User: What surface does the binder cover, and what are the starting sequences?

Reply: The target is a BspA family leucine-rich repeat surface protein from Brachyspira. The binder, a 93-residue minibinder, covers a surface made mostly of loops, mixing aromatic and charged side chains and extending to the C-terminal tail. All structures and binding effects here are computed, not measured.

User: The target is MKKYKPATKEELKELVFKDGIKLDCVDTSLITDMSYLFHESKRKDFEGIEDWDVSNVENMCRMFDDCKKFDQPLNSWNVSNVNYMSCMFLSAESFNQPLDKWNTKKVTNIEFMFKYAEKFDHYESLEHWNLDKLKDITLICDDENKLHTRLKVYMQAFYPKED

The starting binder is MSLVEKVLEIQKEEYSDDEEVAEAFEENREEIYEELQEALDEGLTRQELLREYYNAVAEFLVRHVVDMNLLRELYDRVVEKMKKVIKEYFESQ

Here is the predicted structure of the unmutated complex.
């Protein structure tokens, strides 16, 4: 039985910013919006986050923005309801975990998702993603040559054509 | 005015209503100028140059604007004006 069950984004953010709160004690099943959750956080220990229930989350925009020490496996997360992953790992300098099991069927936005994520080298994960609803992939990473050819072609088609 | 200077003036004008963004732009103006000029010197096609300039604008904004709604609003306004200036540049060549 988990000790905390926040009902709102604001309650969840307050909890994860408290000193000494263990993430494995938090039941996240009621949360639909985790945007900016750890932005500006000084937390260095993210143990337990891999077991969070994110199945109802729709927005993960900037969730780990500037989380320089974050490097937890997230492949077990059910992200099938997520629409927005813009900047999710922006400047997450230590993050280097595979994401190939993510069901991205509803994702529309991944712009800047891995920009300045200096250690990230699991771009092969994106080959498994369903991006049928994708609307924005602008500057997803620092070096586009790391992306699979199919994704590079998709990115080129995304820019507005001239008249 | 050069193409690069016109693009910088567009950004200065569009960012003027947000003091933090305007200040960040002026602090980074020289670096942005150099990046845009290098792209221009490469002899790119109009479409290729638009992409490089759009990316430069997007990169500045993501570094300095946390609110994604504001970021998208500023990007759209700058890109709309920038597209016109670049079109005119290539038509004058």
């Amino acid at each position: 039985m988990k000790k905390y069950k926040p009902a709102t984004k604001e309650e969840l953010k307050e909890l994860v910013f408290k000193d000494g709160i263990k993430l494995d004690c938090v039941d996240t099943s009621l949360i639909t919006d985790m945007s900016y959750l750890f932005h500006e956080s000084k937390r260095k220990d993210f143990e337990g986050i891999e077991d969070w229930d994110v199945s109802n989350v729709e927005n993960m925009c900037r969730m780990f923005d500037d989380c320089k020490k974050f490097d937890q496996p997230l492949n077990s997360w059910n992200v099938s309801n997520v629409n927005y992953m813009s900047c999710m790992f922006l400047s997450a300098e230590s993050f280097n975990q595979p994401l190939d099991k993510w069901n991205t069927k509803k994702v529309t936005n991944i712009e800047f998702m891995f920009k300045y994520a200096e250690k990230f080298d699991h771009y092969e994960s994106l080959e498994h993603w369903n991006l049928d609803k994708l609307k924005d992939i602008t500057l997803i990473c620092d070096d586009e040559n790391k992306l699979h050819t199919r994704l590079k072609v998709y990115m080129q088609a995304f820019y507005p054509k001239e008249d | 005015m050069s193409l690069v200077e016109k693009v910088l003036e567009i950004q200065k004008e569009e960012y003027s209503d947000d003091e933090e963004v305007a200040e960040a732009f002026e602090e980074n103006r020289e670096e942005i100028y150099e990046e845009l000029q290098e792209a221009l010197d490469e002899g790119l096609t109009r479409q290729e140059l638009l992409r490089e300039y759009y990316n430069a604008v997007a990169e500045f904004l993501v570094r300095h604007v946390v609110d994604m709604n504001l970021l998208r609003e500023l990007y759209d306004r700058v890109v709309e004006k920038m597209k016109k200036v670049i079109k005119e540049y290539f038509e004058s060549q």

Each step is compared with the working design, the best so far. What does Q47Y+V65W do?

Reply: The modelled interaction gets much weaker, with no reliable pose. Binder Q47, in helix 3, originally hydrogen-bonds to the backbone of target P160, and the backbone of loop residue V65 bonds to target R62. The large rings may not fit, though either could be responsible.

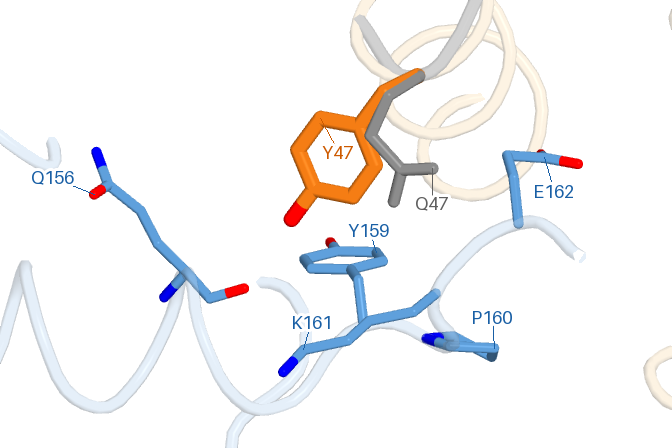
Q47Y overlaid on the earlier pose near target P160 and K161, with the old side chain gray, the new orange and target residues blue. Throughout, dashed lines are the polar contacts of just the one model drawn; the discussion ignores those that don't recur across predictions.

User: And Q47N+M68Q?

Reply: It ranks lower. The shorter N47 loses the bond to target P160 and only grazes K161 and E162. In helix 4, binder M68 rests against target C61 and C87; glutamine keeps C61 and the backbone bond to Y36, and bonds to target R62, but loses C87. The cysteines may prefer a nonpolar neighbour.

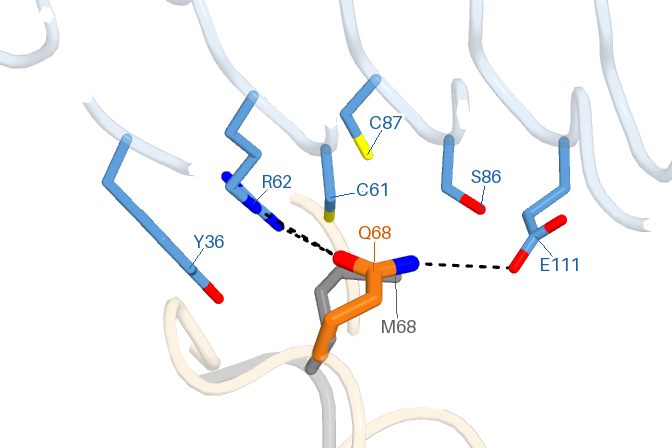
M68Q beside target Y36, C61, R62 and C87.

User: What about N55S+V65F?

Reply: This ranks far lower and has no dependable pose. Binder N55, in helix 3, had touched target L139 and Y159 and hydrogen-bonded to the latter. Serine has less reach, while a ring at binder position 65 again accompanies a lost pose, suggesting limited room.

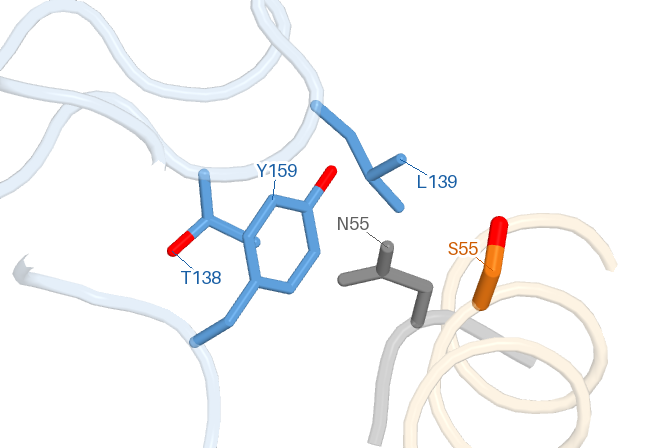
N55S near target T138, L139 and Y159.

User: How does N55G+R63L fare?

Reply: The modelled interaction weakens. G55 loses target Y159 and scarcely reaches L139. Binder L63 lies against target Y116 as arginine did, and binder V62 gains a backbone bond to target R62. The missing side chain at 55 is a plausible cost.

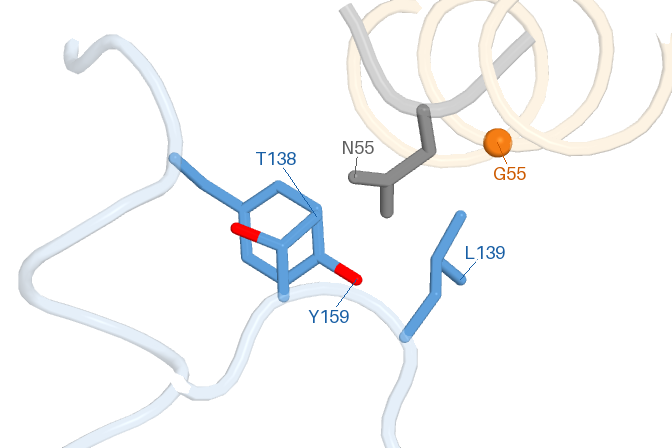
N55G with target T138, L139 and Y159.

User: What happens with E19P+I86L?

Reply: It ranks higher and becomes the working design. Neither position, in helices 2 and 4 respectively, steadily touches the target before or after. Binder R51 gains a hydrogen bond to target Y159 and contact with P160, while N55 loses its bond to Y159. Any benefit is probably indirect, through the binder's shape.

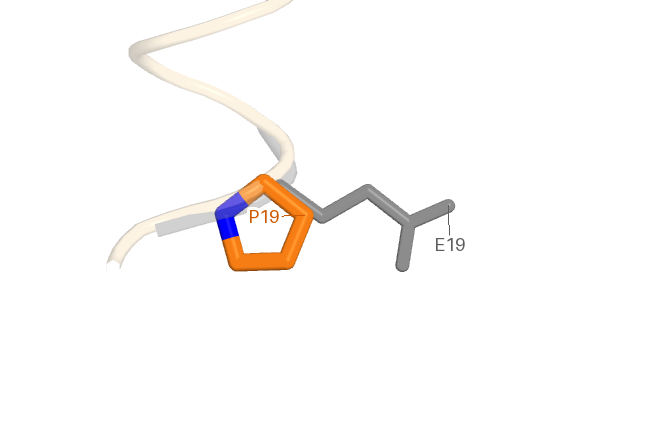
E19P, with no target residue close enough to draw.

User: And E59F+M68D?

Reply: The modelled interaction becomes far weaker, without a credible pose. Binder E59, in helix 3, had a salt bridge with target K115 and a hydrogen bond to Y116; phenylalanine's ring can supply neither. Aspartate would also put a charge where methionine meets the target's cysteines.

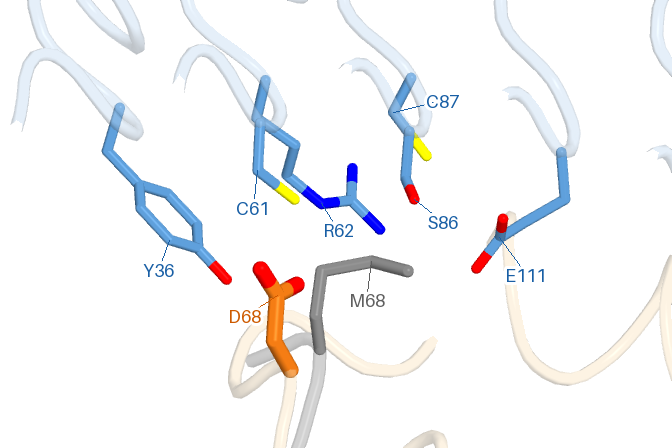
M68D overlaid on the earlier pose near target C61, R62 and C87.

User: What does R51E+M68T give?

Reply: A much lower rank, and the pose is uncertain. Binder R51, in helix 3, had engaged target Y159 and P160. Glutamate reverses its charge near target E144, its salt-bridge partner in the starting design, and threonine is probably too short to replace methionine against the cysteines.

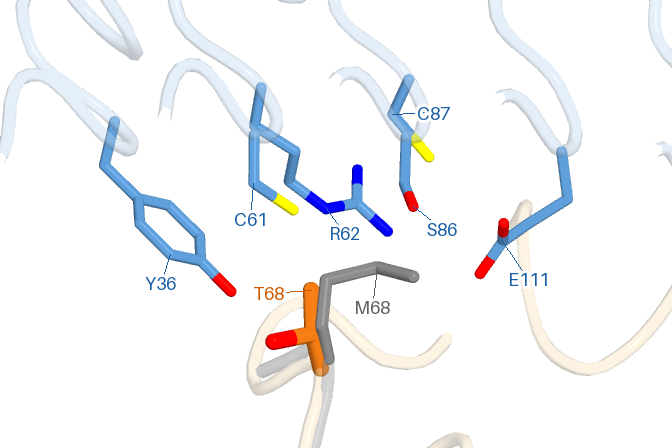
M68T overlaid on the earlier pose near target Y36, C61 and C87.

User: How about L50I+V62Y?

Reply: The pair ranks far lower. In helix 3, I50 keeps leucine's contact with target E162 but loses P160. Tyrosine extends beyond valine's partner, target F112, to C87 and E111, hydrogen-bonding to the latter. Meanwhile binder M68 loses C87 and E59 loses its salt bridge, so the ring may be displacing useful contacts.

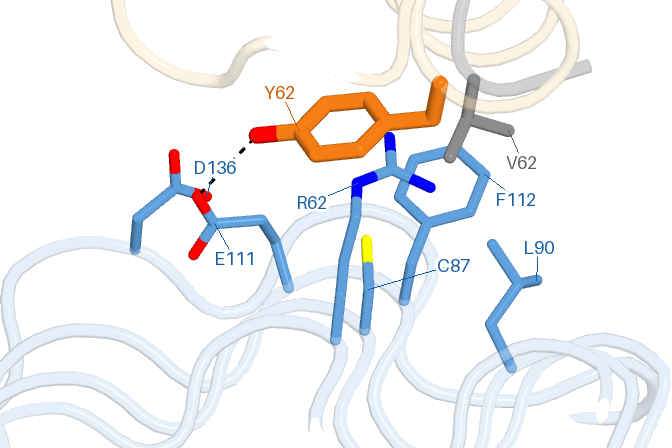
V62Y among target C87, E111 and F112.

User: And L50K+E59D?

Reply: The modelled interaction gets weaker. K50 forms a salt bridge with target E162 but gives up P160, as does binder R51. The shorter D59 keeps the bond to target Y116 without bridging to K115. The new charge pair apparently does not cover these losses.

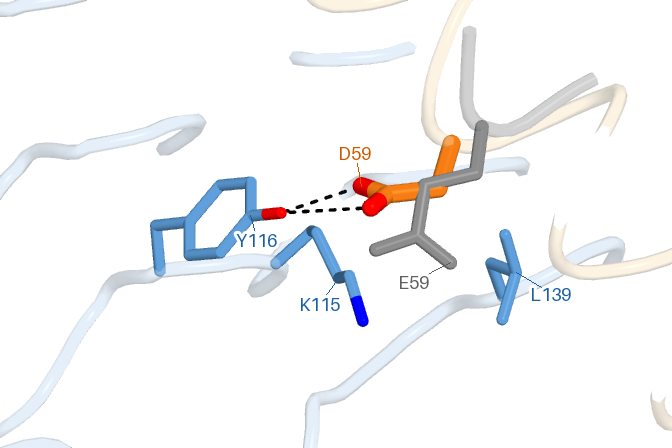
E59D beside target K115, Y116 and L139.

User: What about L50D+K83V?

Reply: It ranks much lower. D50 has no lasting target contact, abandoning P160 and E162, and its acid may be repelled by the latter. In helix 4, V83 touches target P160 where lysine touched D163. Binder R51 also loses its bond to Y159 and contact with P160.

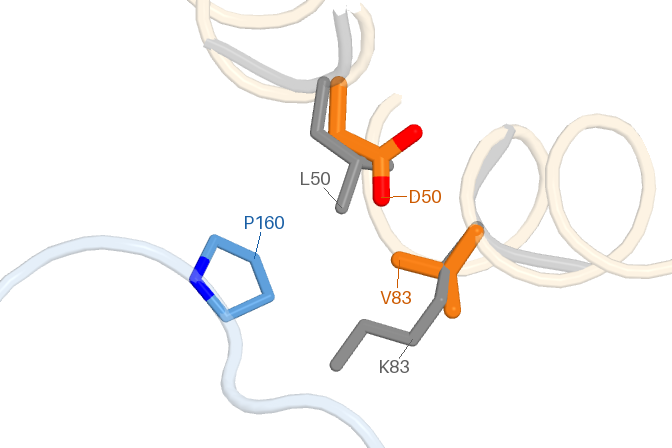
K83V and L50D near target P160, with the old binder overlaid on the new pose.

User: What does M68Q+F90R do?

Reply: The modelled interaction is greatly weakened. Q68 again bonds to target R62 and loses C87. In helix 4, binder R90 forms a salt bridge with target E162, which phenylalanine only brushed. However, binder R51 loses its Y159 bond and E59 its bridge to K115, suggesting a wider shift.

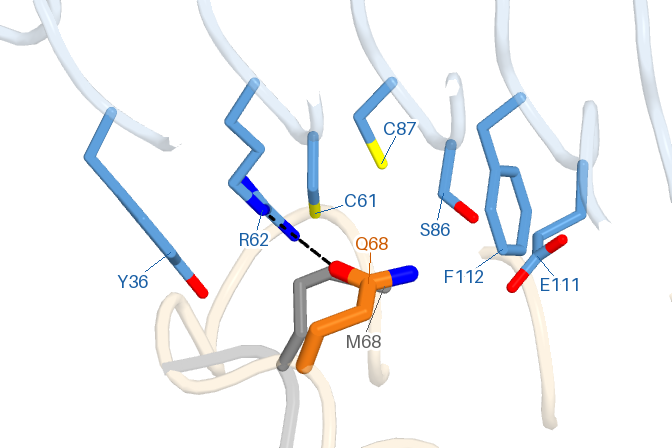
M68Q near target C61, R62, C87 and F112.

User: And R72D+Y75L?

Reply: This ranks higher and is carried forward. In helix 4, binder R72 had bonded to target S86 and paired with E111; aspartate instead puts like charges together. Position 75 has no steady contact either way. Binder Q47 gains a backbone bond from target E162, and R51 switches its hydrogen bond from Y159 to Q156. The local contacts do not explain the gain; L75 may help indirectly.

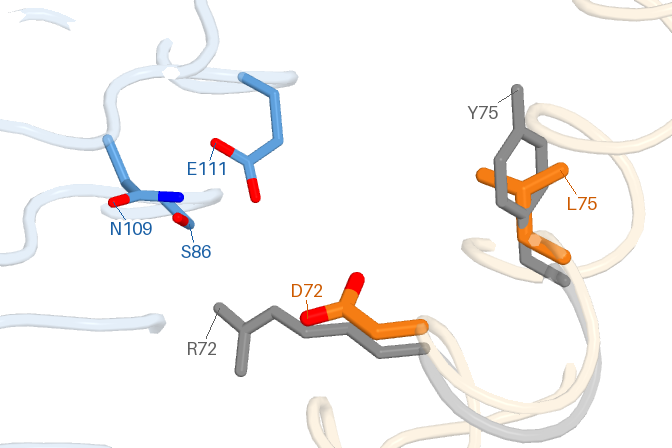
R72D and Y75L with target S86, N109 and E111.

User: What happens with A58G+D72R?

Reply: The modelled interaction gets stronger, making this the working design. Restored R72 replaces the likely repulsion with salt bridges to target E111 and D136. In helix 3, G58 only skims target F112, where alanine rested, and binder V62 gains target L90. Charge matching is a likely reason, though glycine's share is unknown.

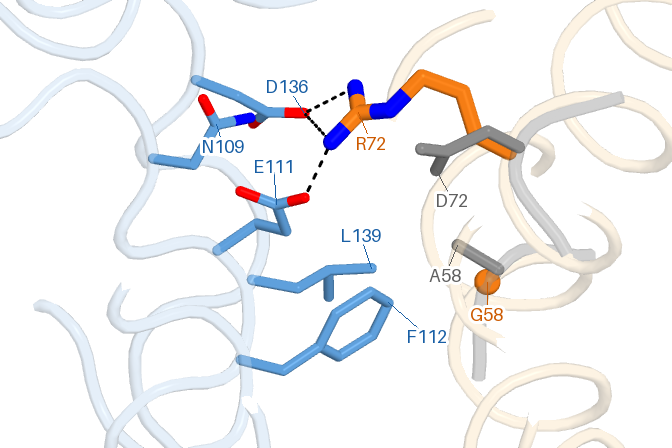
D72R and A58G near target E111, F112, D136 and L139.

User: How does E59D+V66D compare?

Reply: It ranks about the same, so the working design stays. This time D59 keeps the bridge to target K115, adding a bond to Y116. In the binder's loop, D66 retains valine's backbone bonds to target Y36 and R62 and hydrogen-bonds to H39, but loses packing against Y36 and approaches acidic E40 and D65. Gains and costs may cancel.

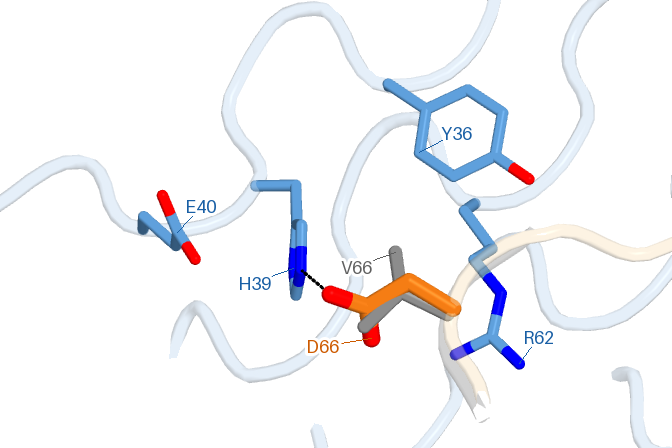
V66D beside target Y36, H39, E40 and R62.

User: And R63H+L71H?

Reply: The modelled interaction weakens. Binder H63 still lies against target Y116, and H71, in helix 4, meets target F112, which leucine hardly touched. The contacts offer no clear explanation.

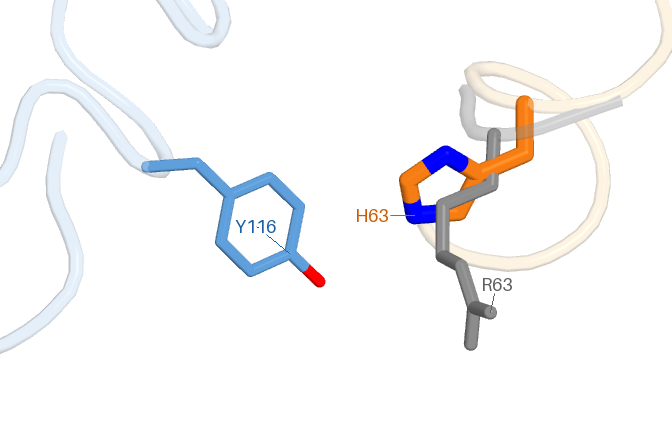
R63H next to target Y116.

User: What about R72H+K83D?

Reply: It ranks far lower. H72 hydrogen-bonds to target E111 but forfeits both salt bridges. D83 loses lysine's bond to the backbone of target K161, and binder L50 loses K161 and E162. Since an earlier design rose even with aspartate at 72, an acid facing the target's acidic tail may be an important cost.

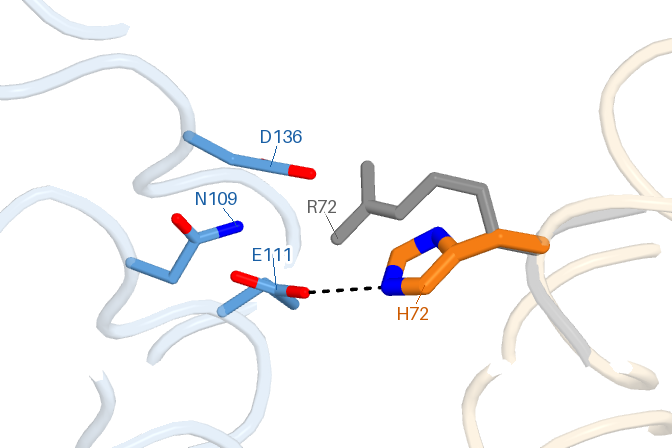
R72H with target N109, E111 and D136.

User: Which design is best overall?

Reply: The one carrying E19P+A58G+Y75L+I86L, with R72 restored. It ranks far above the start, and its interface is predicted with confidence.

Its sequence is MSLVEKVLEIQKEEYSDDPEVAEAFEENREEIYEELQEALDEGLTRQELLREYYNAVGEFLVRHVVDMNLLRELLDRVVEKMKKVLKEYFESQ

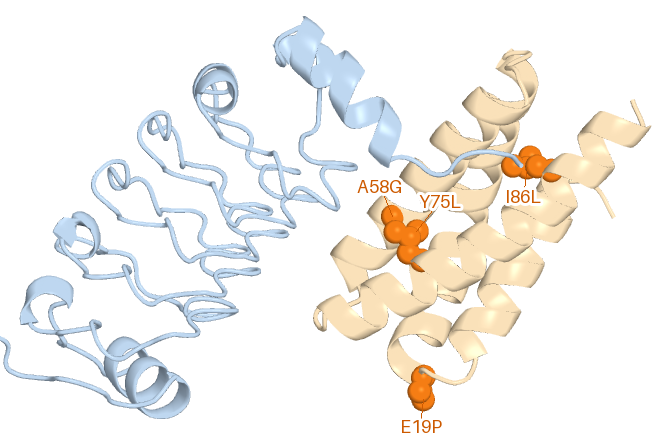
The final complex, target pale blue and binder pale orange, with side chains that differ from the start as orange spheres.

User: So what does this target want from a binder?

Reply: The predictions favor keeping the main contacts, though paired replacements leave individual effects uncertain. At the target's tail, that means binder R46 pairing with E162, Q47 and K83 bonding to the backbone, and nonpolar L50 and aromatic Y54 against P160. Binder R51 supplies positive charge for target E144, while N55 rests on L139.

In the middle, they favor an acid at binder 59 for target K115, arginine at 63 against Y116, compact V62 against F112 and L90, and arginine at 72 for E111 and D136. Further along, the backbone of binder 65, 66 and 68 bonds with target R62 and Y36, and methionine at 68 covers C61 and C87.

Replacements to avoid, judging by the lower-ranking variants, are rings at binder 62 or 65, polar residues at 68, charges at 50, acids at 51 or 83, and shorter side chains at 47 or 55. An extra salt bridge is not predicted to help when existing contacts are lost alongside it.